The target is the bacterial toxin RelG: MVLYKILWKKSAEKDLKNIPHKLINRIIEVIDSLSKNPLPPRVRKITGSVNLYRLRIGDYRIIYEVNSNIKNVMIIYIRNRKDVYK

The starting antibody Fv, with each chain numbered sequentially, is: VH: QVQLVESGGGVVRPGRSLRLSCAASGFTLSDYAMNWVRQAPGKGLEWVAYIAADPDVTYYRDSVKGRFTISRDDSKNTLYLQMNSLRTEDTAVYYCARMDSGFDGSGQYLKILGVWGLGTTVTVSS VL: DIVMTQSPLSLSVTPGEPASISCRSSQSLLYILGLNYLDWYLQKPGHSPQLLIYLVSNRGSGVPDRFSGSGSGTEYTLKISRVEAEDVGVYYCMQTLTLRLTFGQGTKLEIK

Predicted structure:
Amino acid sequence: MVLYKILWKKSAEKDLKNIPHKLINRIIEVIDSLSKNPLPPRVRKITGSVNLYRLRIGDYRIIYEVNSNIKNVMIIYIRNRKDVYK
Amino acid sequence: QVQLVESGGGVVRPGRSLRLSCAASGFTLSDYAMNWVRQAPGKGLEWVAYIAADPDVTYYRDSVKGRFTISRDDSKNTLYLQMNSLRTEDTAVYYCARMDSGFDGSGQYLKILGVWGLGTTVTVSS
Amino acid sequence: DIVMTQSPLSLSVTPGEPASISCRSSQSLLYILGLNYLDWYLQKPGHSPQLLIYLVSNRGSGVPDRFSGSGSGTEYTLKISRVEAEDVGVYYCMQTLTLRLTFGQGTKLEIK
Repeated sequence: MVLYKILWKKSAEKDLKNIPHKLINRIIEVIDSLSKNPLPPRVRKITGSVNLYRLRIGDYRIIYEVNSNIKNVMIIYIRNRKDVYK
Repeated sequence: QVQLVESGGGVVRPGRSLRLSCAASGFTLSDYAMNWVRQAPGKGLEWVAYIAADPDVTYYRDSVKGRFTISRDDSKNTLYLQMNSLRTEDTAVYYCARMDSGFDGSGQYLKILGVWGLGTTVTVSS
Repeated sequence: DIVMTQSPLSLSVTPGEPASISCRSSQSLLYILGLNYLDWYLQKPGHSPQLLIYLVSNRGSGVPDRFSGSGSGTEYTLKISRVEAEDVGVYYCMQTLTLRLTFGQGTKLEIK
């Protein structure tokens, strides 16, 4: 069994503070589970990207990068779908 | 008043099965990640299994994987541990514990076992 | 899995004197928001475990201020400034960095 290291961009850590308390525990639990399976069944690859992926939880989207060579997952941002395009 | 009460423990022979229940009151069980933690006689605490609030992601310690199943029934507000193919080394007091997660008043994100049940004793002997 | 190692495993203390318990993790417990995900639990004789300290140094509700925690990375310490009779029990460190929780072996504290 190979576990991926979960890394966070600082902007993604900052995004946690904007997430409703009812949802944040679910989001962090899903992110932590990516260490075991970085490509869960409902994941979508970002069109035109090499290694960027999207998960949806409620109205929020988790954008992350998977590097299978070094076994890293980098959490890029976690935002409400309405805020993704600024 | 928040409370967890385990039941279903007993004395069984090796190879048999038991199902433990953990009845939750004072909160909605499905809003929290839940754990089973066991303690063999005279020994320390040992994590057994985890179930996420939503989605239902589960994890098991290696020594029980494939034999034990953690689950919950939201309509009964009850957590379960199905224990199959029991071995003498599974003898322990089994606790259910609620994982309390979130930001505290100082802006720190915590993950703690904030609520514990009273425990139920499982004895596996010939 | 992350191995948690406590020392000493047994401690006998005269009332009113200080006590110190060490906990070492097999890898750093530093994670999001610059926090170290190490907690301390106390199991009094005949009782379920209860939270004592969370995130290294924060006392749980109702925990007296004679309990303090410190450390970072892989090394952590729980201190009791003046041991009282009610402090007897087994102390466990626990990591919550991963969902596969692990405990130290426990440190039994007794009164001389």

All structures and outcomes here are computed predictions, and none has been measured.

Problem: Is the predicted effect of heavy K111H on affinity positive, negative, or null?

Solution: Negative. Heavy Lys111, in CDR-H3, forms a salt bridge with target Asp32, and with histidine there the antibody cannot be placed reliably on the target. Histidine is shorter and mostly neutral, so it is probably a poor partner for the carboxylate. The starting design remains the template, the best design so far, on which each variant is built.

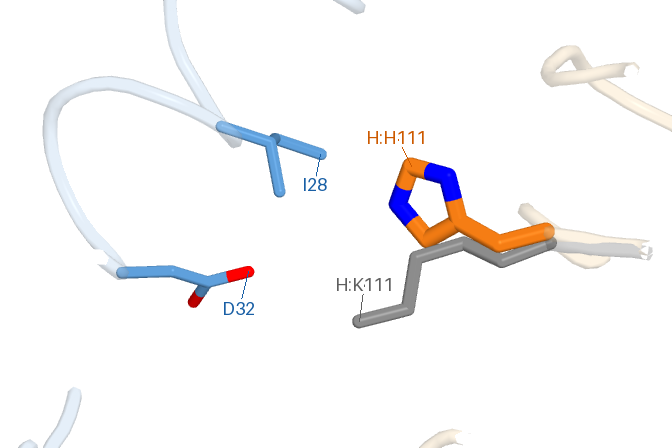
Heavy K111H is overlaid on the template's pose near target Ile28 and Asp32, with the old side chain gray, the new one orange and target residues blue. Here and below, any dashes link polar atoms that lie close in one sampled model; the text goes by what most predictions agree on, which may be fewer bonds.

Problem: Does heavy Y109N sacrifice predicted binding strength?

Solution: Yes, predicted strength is sacrificed. Heavy Tyr109, also in CDR-H3, hydrogen-bonds to target Asn25 and rests against target Ile28. The variant has no dependable binding geometry. Asparagine can form hydrogen bonds, but it likely lacks the reach and the broad nonpolar face needed here. Tyrosine stays.

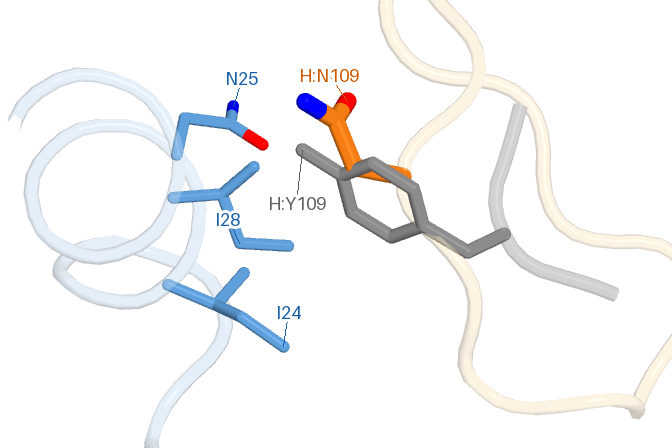
Heavy Y109N is overlaid on the template's pose beside target Ile24, Asn25 and Ile28.

Problem: Is the heavy D54Y variant predicted to strengthen or weaken binding to the target?

Solution: It is predicted to strengthen it. Heavy Asp54, in CDR-H2, forms a salt bridge with target Arg26. Tyrosine instead lies against that arginine and adds a backbone hydrogen bond with target Glu29, while heavy Ser101 loses its packing against target Asn25. An exposed salt bridge competes with water, which may be why ring packing is the better trade. This variant becomes the template.

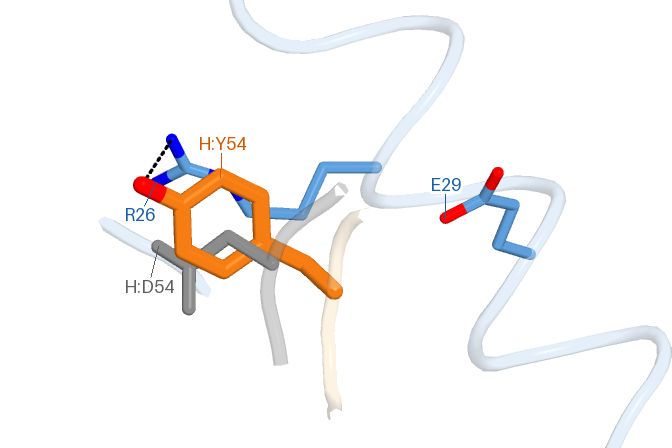
Heavy D54Y is shown with target Arg26 and Glu29.

Problem: Is the effect of heavy F103S on modelled affinity positive, negative, or null?

Solution: Strongly negative. In the template, heavy Phe103 of CDR-H3 presses against target Ile24, and with serine the prediction settles on no convincing complex. A small polar side chain presumably cannot cover this hydrophobic part of the helix. The template is unchanged.

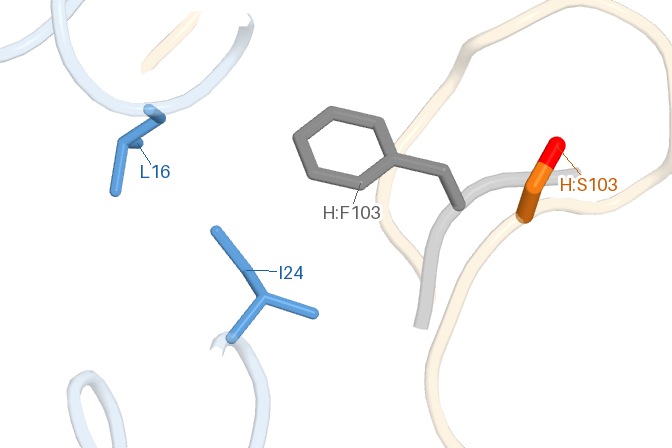
Heavy F103S is overlaid on the template's pose near target Leu16 and Ile24.

Problem: Is light Y31F expected to sacrifice binding strength?

Solution: Yes, a large loss is expected. Light Tyr31, in CDR-L1, packs against target Trp8 and hydrogen-bonds to target Trp8 and Asp32. Phenylalanine keeps the ring and removes only the hydroxyl, yet the antibody's placement becomes uncertain. This suggests that the hydroxyl's hydrogen bonds are central to the interface, and the tyrosine is retained.

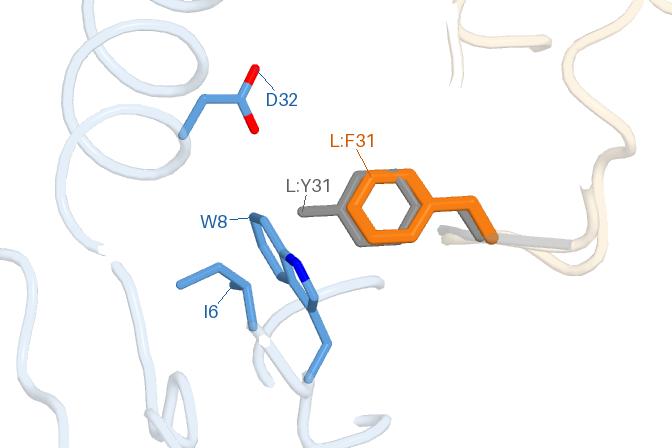
Light Y31F is shown with target Ile6, Trp8 and Asp32.

Problem: Is the heavy F103A variant predicted to strengthen or weaken binding?

Solution: It is predicted to weaken it. Alanine removes the ring that meets target Ile24, and no reliable bound arrangement emerges. The penalty is milder than with serine, perhaps because a methyl group is at least nonpolar, but both results point to a need for hydrophobic bulk. Heavy Phe103 stays.

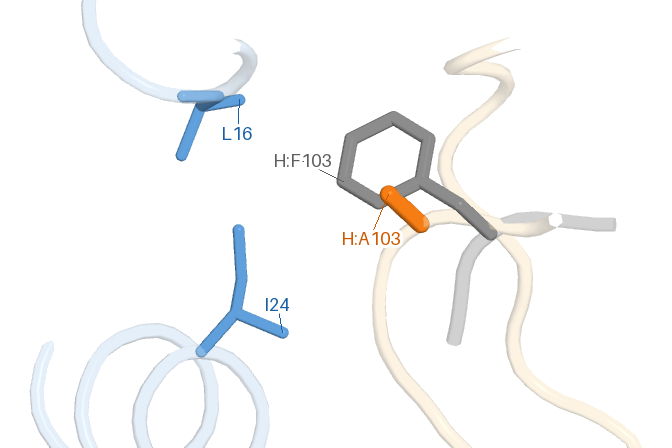
Heavy F103A is shown with target Leu16 and Ile24.

Problem: Is the computed effect of light Y31M on affinity positive, negative, or null?

Solution: Negative, by a wide margin. Where tyrosine engages target Trp8 and Asp32, methionine leaves the complex too uncertain for its contacts to be read. It offers a flexible hydrophobic surface but no side-chain hydrogen-bond donor, so nonpolar character alone seems insufficient here. The variant is set aside.

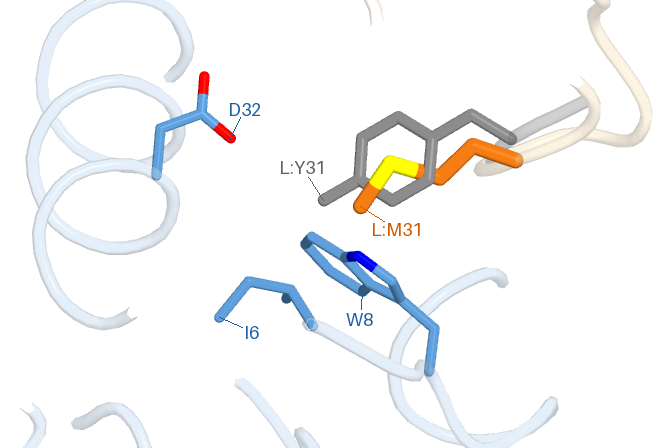
Light Y31M appears beside target Ile6, Trp8 and Asp32.

Problem: Does light R100L sacrifice predicted binding strength?

Solution: No, predicted strength improves. Neither arginine nor leucine at this CDR-L3 position makes a consistent contact with the target in this comparison, so direct contacts do not explain the gain. Elsewhere, heavy Tyr109 begins to pack against target Ile24, which may reflect an indirect adjustment of the loops. The template now carries heavy D54Y and light R100L.

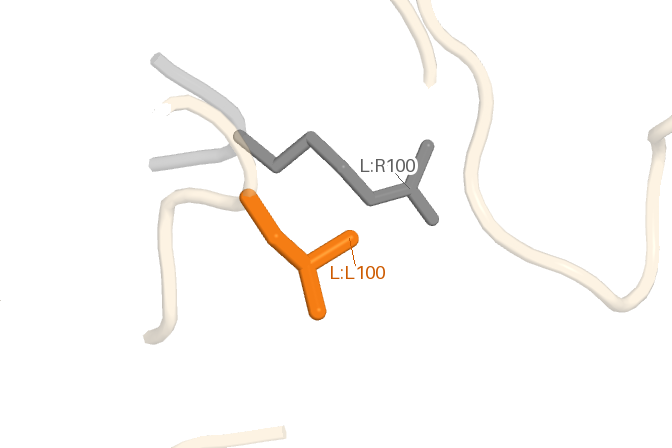
Light R100L is shown with no target residue near enough to be drawn.

Problem: Is the heavy A52S variant predicted to strengthen or weaken binding to the target?

Solution: Neither; predicted binding stays about the same. Alanine and serine at this CDR-H2 position both sit against target Glu29, probably because they are similar in size. Heavy Thr58 loses a backbone hydrogen bond with target Lys36, and heavy Tyr109 loses its contact with target Ile24, at no evident cost. The template keeps alanine.

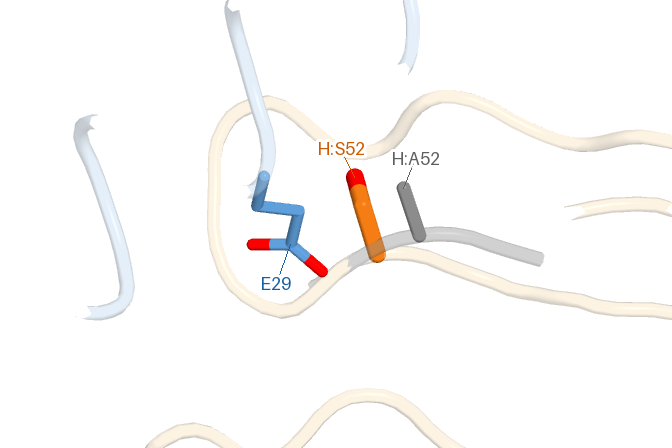
Heavy A52S is shown with target Glu29.

Problem: Is the predicted effect of heavy K111D on affinity positive, negative, or null?

Solution: Sharply negative. The lysine that pairs with target Asp32 gives way to another acid, and the variant finds no trustworthy fit. Repulsion between the carboxylates would explain why aspartate fares worse than histidine, which mostly just removes the positive charge. Heavy Lys111 is retained.

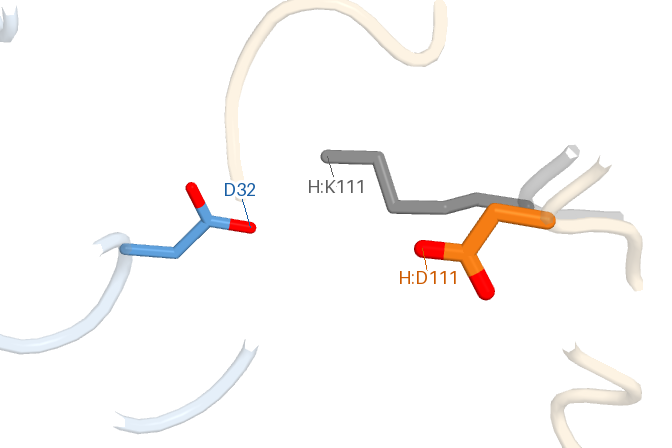
Heavy K111D is overlaid on the template's pose next to target Asp32.

Problem: Does light Y31K sacrifice modelled binding strength?

Solution: Yes, modelled strength falls steeply. Lysine could in principle pair with target Asp32, but no well-defined complex is predicted. A flexible, charged chain probably cannot reproduce the way tyrosine holds a flat ring against target Trp8 while positioning a hydroxyl for hydrogen bonding. The template stands.

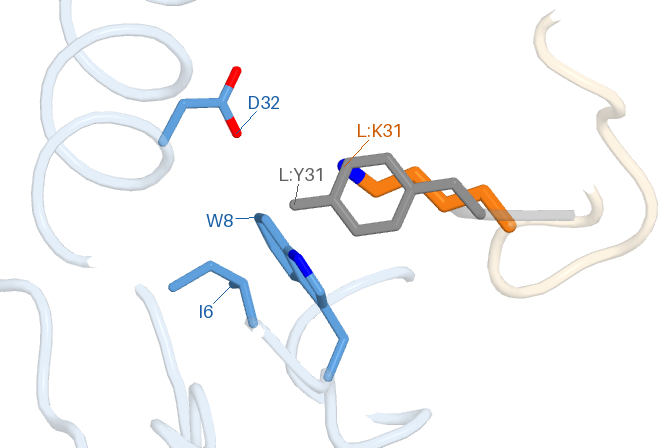
Light Y31K is overlaid on the template's pose among target Ile6, Trp8 and Asp32.

Problem: Is the light Y31V variant predicted to strengthen or weaken binding?

Solution: It is predicted to weaken it greatly. Valine is short and branched, with no polar group to replace tyrosine's hydrogen bonds to target Trp8 and Asp32, and the binding mode is again unresolved. Together with phenylalanine, methionine and lysine, it suggests that this site needs a hydroxyl held at the end of a ring. Light Tyr31 stays.

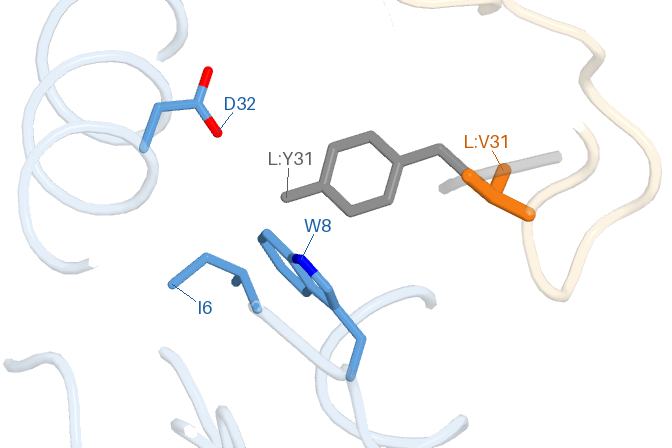
Light Y31V is overlaid on the template's pose near target Ile6, Trp8 and Asp32.

Problem: Is the expected effect of heavy Y59D on affinity positive, negative, or null?

Solution: Essentially null. Heavy Tyr59, in CDR-H2, touches target Met1 and Lys36. Aspartate gives up the methionine contact, stays against the lysine and forms a salt bridge with it. The new charge pair plausibly offsets the lost packing, and the template keeps tyrosine.

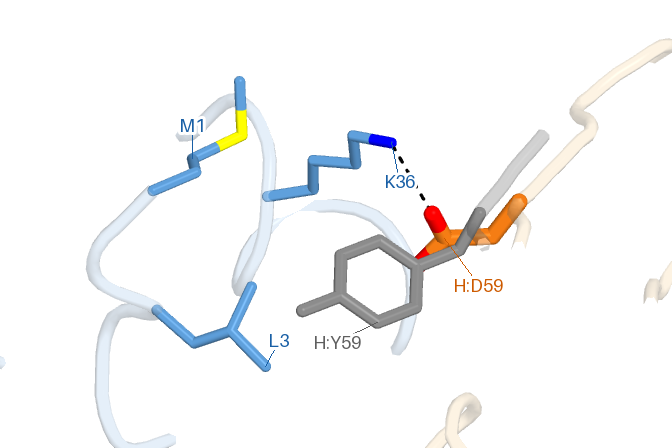
Heavy Y59D is shown with target Met1, Leu3 and Lys36.

Problem: Does heavy Y54F sacrifice predicted binding strength?

Solution: No, predicted strength is roughly preserved. Phenylalanine still lies against target Arg26 and also reaches target Val30, although the backbone hydrogen bond with target Glu29 disappears. The ring seems to be what matters here, in contrast to light Tyr31, where removing the hydroxyl is costly. With no clear gain, heavy Tyr54 remains.

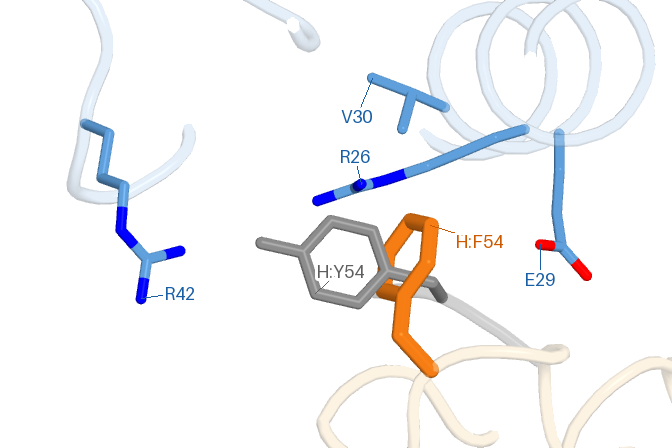
Heavy Y54F is shown with target Arg26, Glu29, Val30 and Arg42.

Problem: Is the heavy A53H variant predicted to strengthen or weaken binding to the target?

Solution: Neither; predicted binding hardly moves. This CDR-H2 position keeps its backbone hydrogen bond with target Glu29, and histidine adds packing against the same residue, while heavy Tyr109 loses touch with target Ile24. A main-chain bond can survive a change of side chain, which may account for the tolerance. The substitution is not carried forward.

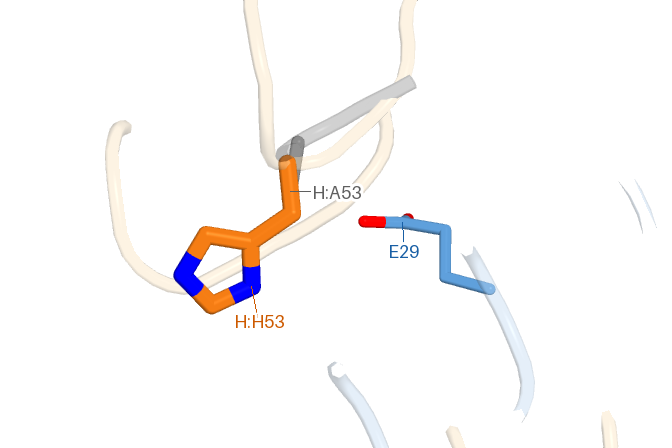
Heavy A53H appears beside target Glu29.

Problem: Is the computed effect of heavy P55V on affinity positive, negative, or null?

Solution: Strongly positive. Heavy Pro55, in CDR-H2, rests on target Val30. Valine keeps that contact and adds a backbone hydrogen bond with target Glu29, likely because it has the amide hydrogen that proline lacks. Neighbouring heavy Tyr54 gains packing against target Asn25 and Glu29, while heavy Tyr50 loses its hydrogen bond to that glutamate, so the loop appears to resettle against the helix. This variant becomes the template.

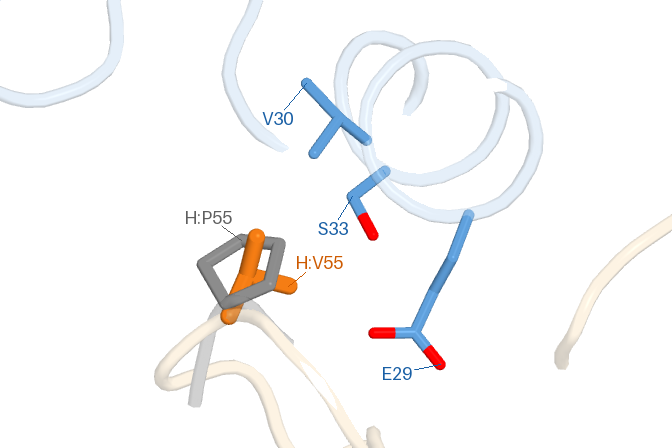
Heavy P55V is shown with target Glu29, Val30 and Ser33.

The best design of the series combines heavy D54Y, heavy P55V and light R100L. Its interface is modelled with confidence, and its predicted binding is far better than that of the starting design.

Its sequence is: VH: QVQLVESGGGVVRPGRSLRLSCAASGFTLSDYAMNWVRQAPGKGLEWVAYIAAYVDVTYYRDSVKGRFTISRDDSKNTLYLQMNSLRTEDTAVYYCARMDSGFDGSGQYLKILGVWGLGTTVTVSS VL: DIVMTQSPLSLSVTPGEPASISCRSSQSLLYILGLNYLDWYLQKPGHSPQLLIYLVSNRGSGVPDRFSGSGSGTEYTLKISRVEAEDVGVYYCMQTLTLLLTFGQGTKLEIK

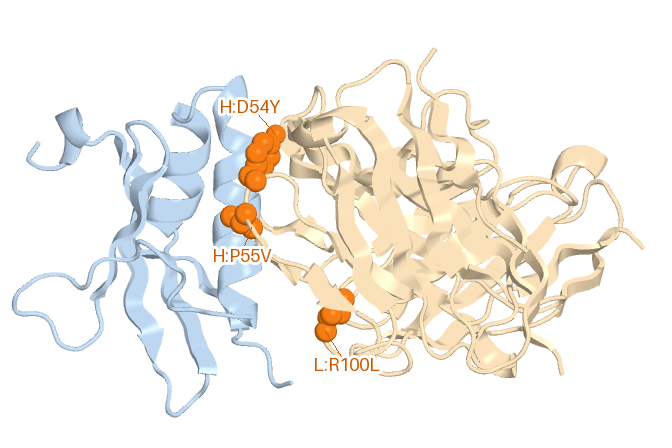
The whole final complex is shown with the target pale blue, the antibody pale orange and the side chains that differ from the start as orange spheres.

Against RelG, the predictions favor a binder that covers the helical stretch from target Ile24 to Lys36 and also engages the strand bearing target Trp8. They favor tyrosine at light 31, with its ring against target Ile6 and Trp8 and hydrogen bonds to target Trp8 and Asp32. In CDR-H3, they favor lysine at heavy 111 to pair with target Asp32, a large hydrophobic side chain at heavy 103 to cover target Ile24, and tyrosine at heavy 109 to span target Ile24, Asn25 and Ile28.

In CDR-H2, the preference is for an aromatic ring at heavy 54 against target Arg26, and for a nonpolar residue with a free backbone amide, such as valine, at heavy 55 beside target Glu29 and Val30. Leucine is preferred to arginine at light 100 and touches target Leu3 in the final model, although its benefit appears before that contact does. Heavy 52, 53 and 59 each tolerate the one alternative tried.

The predictions disfavor replacing light Tyr31, even with phenylalanine, shrinking heavy Phe103 or Tyr109, and removing or especially reversing the charge of heavy Lys111. They also argue against proline at heavy 55, where the backbone can otherwise bond with target Glu29.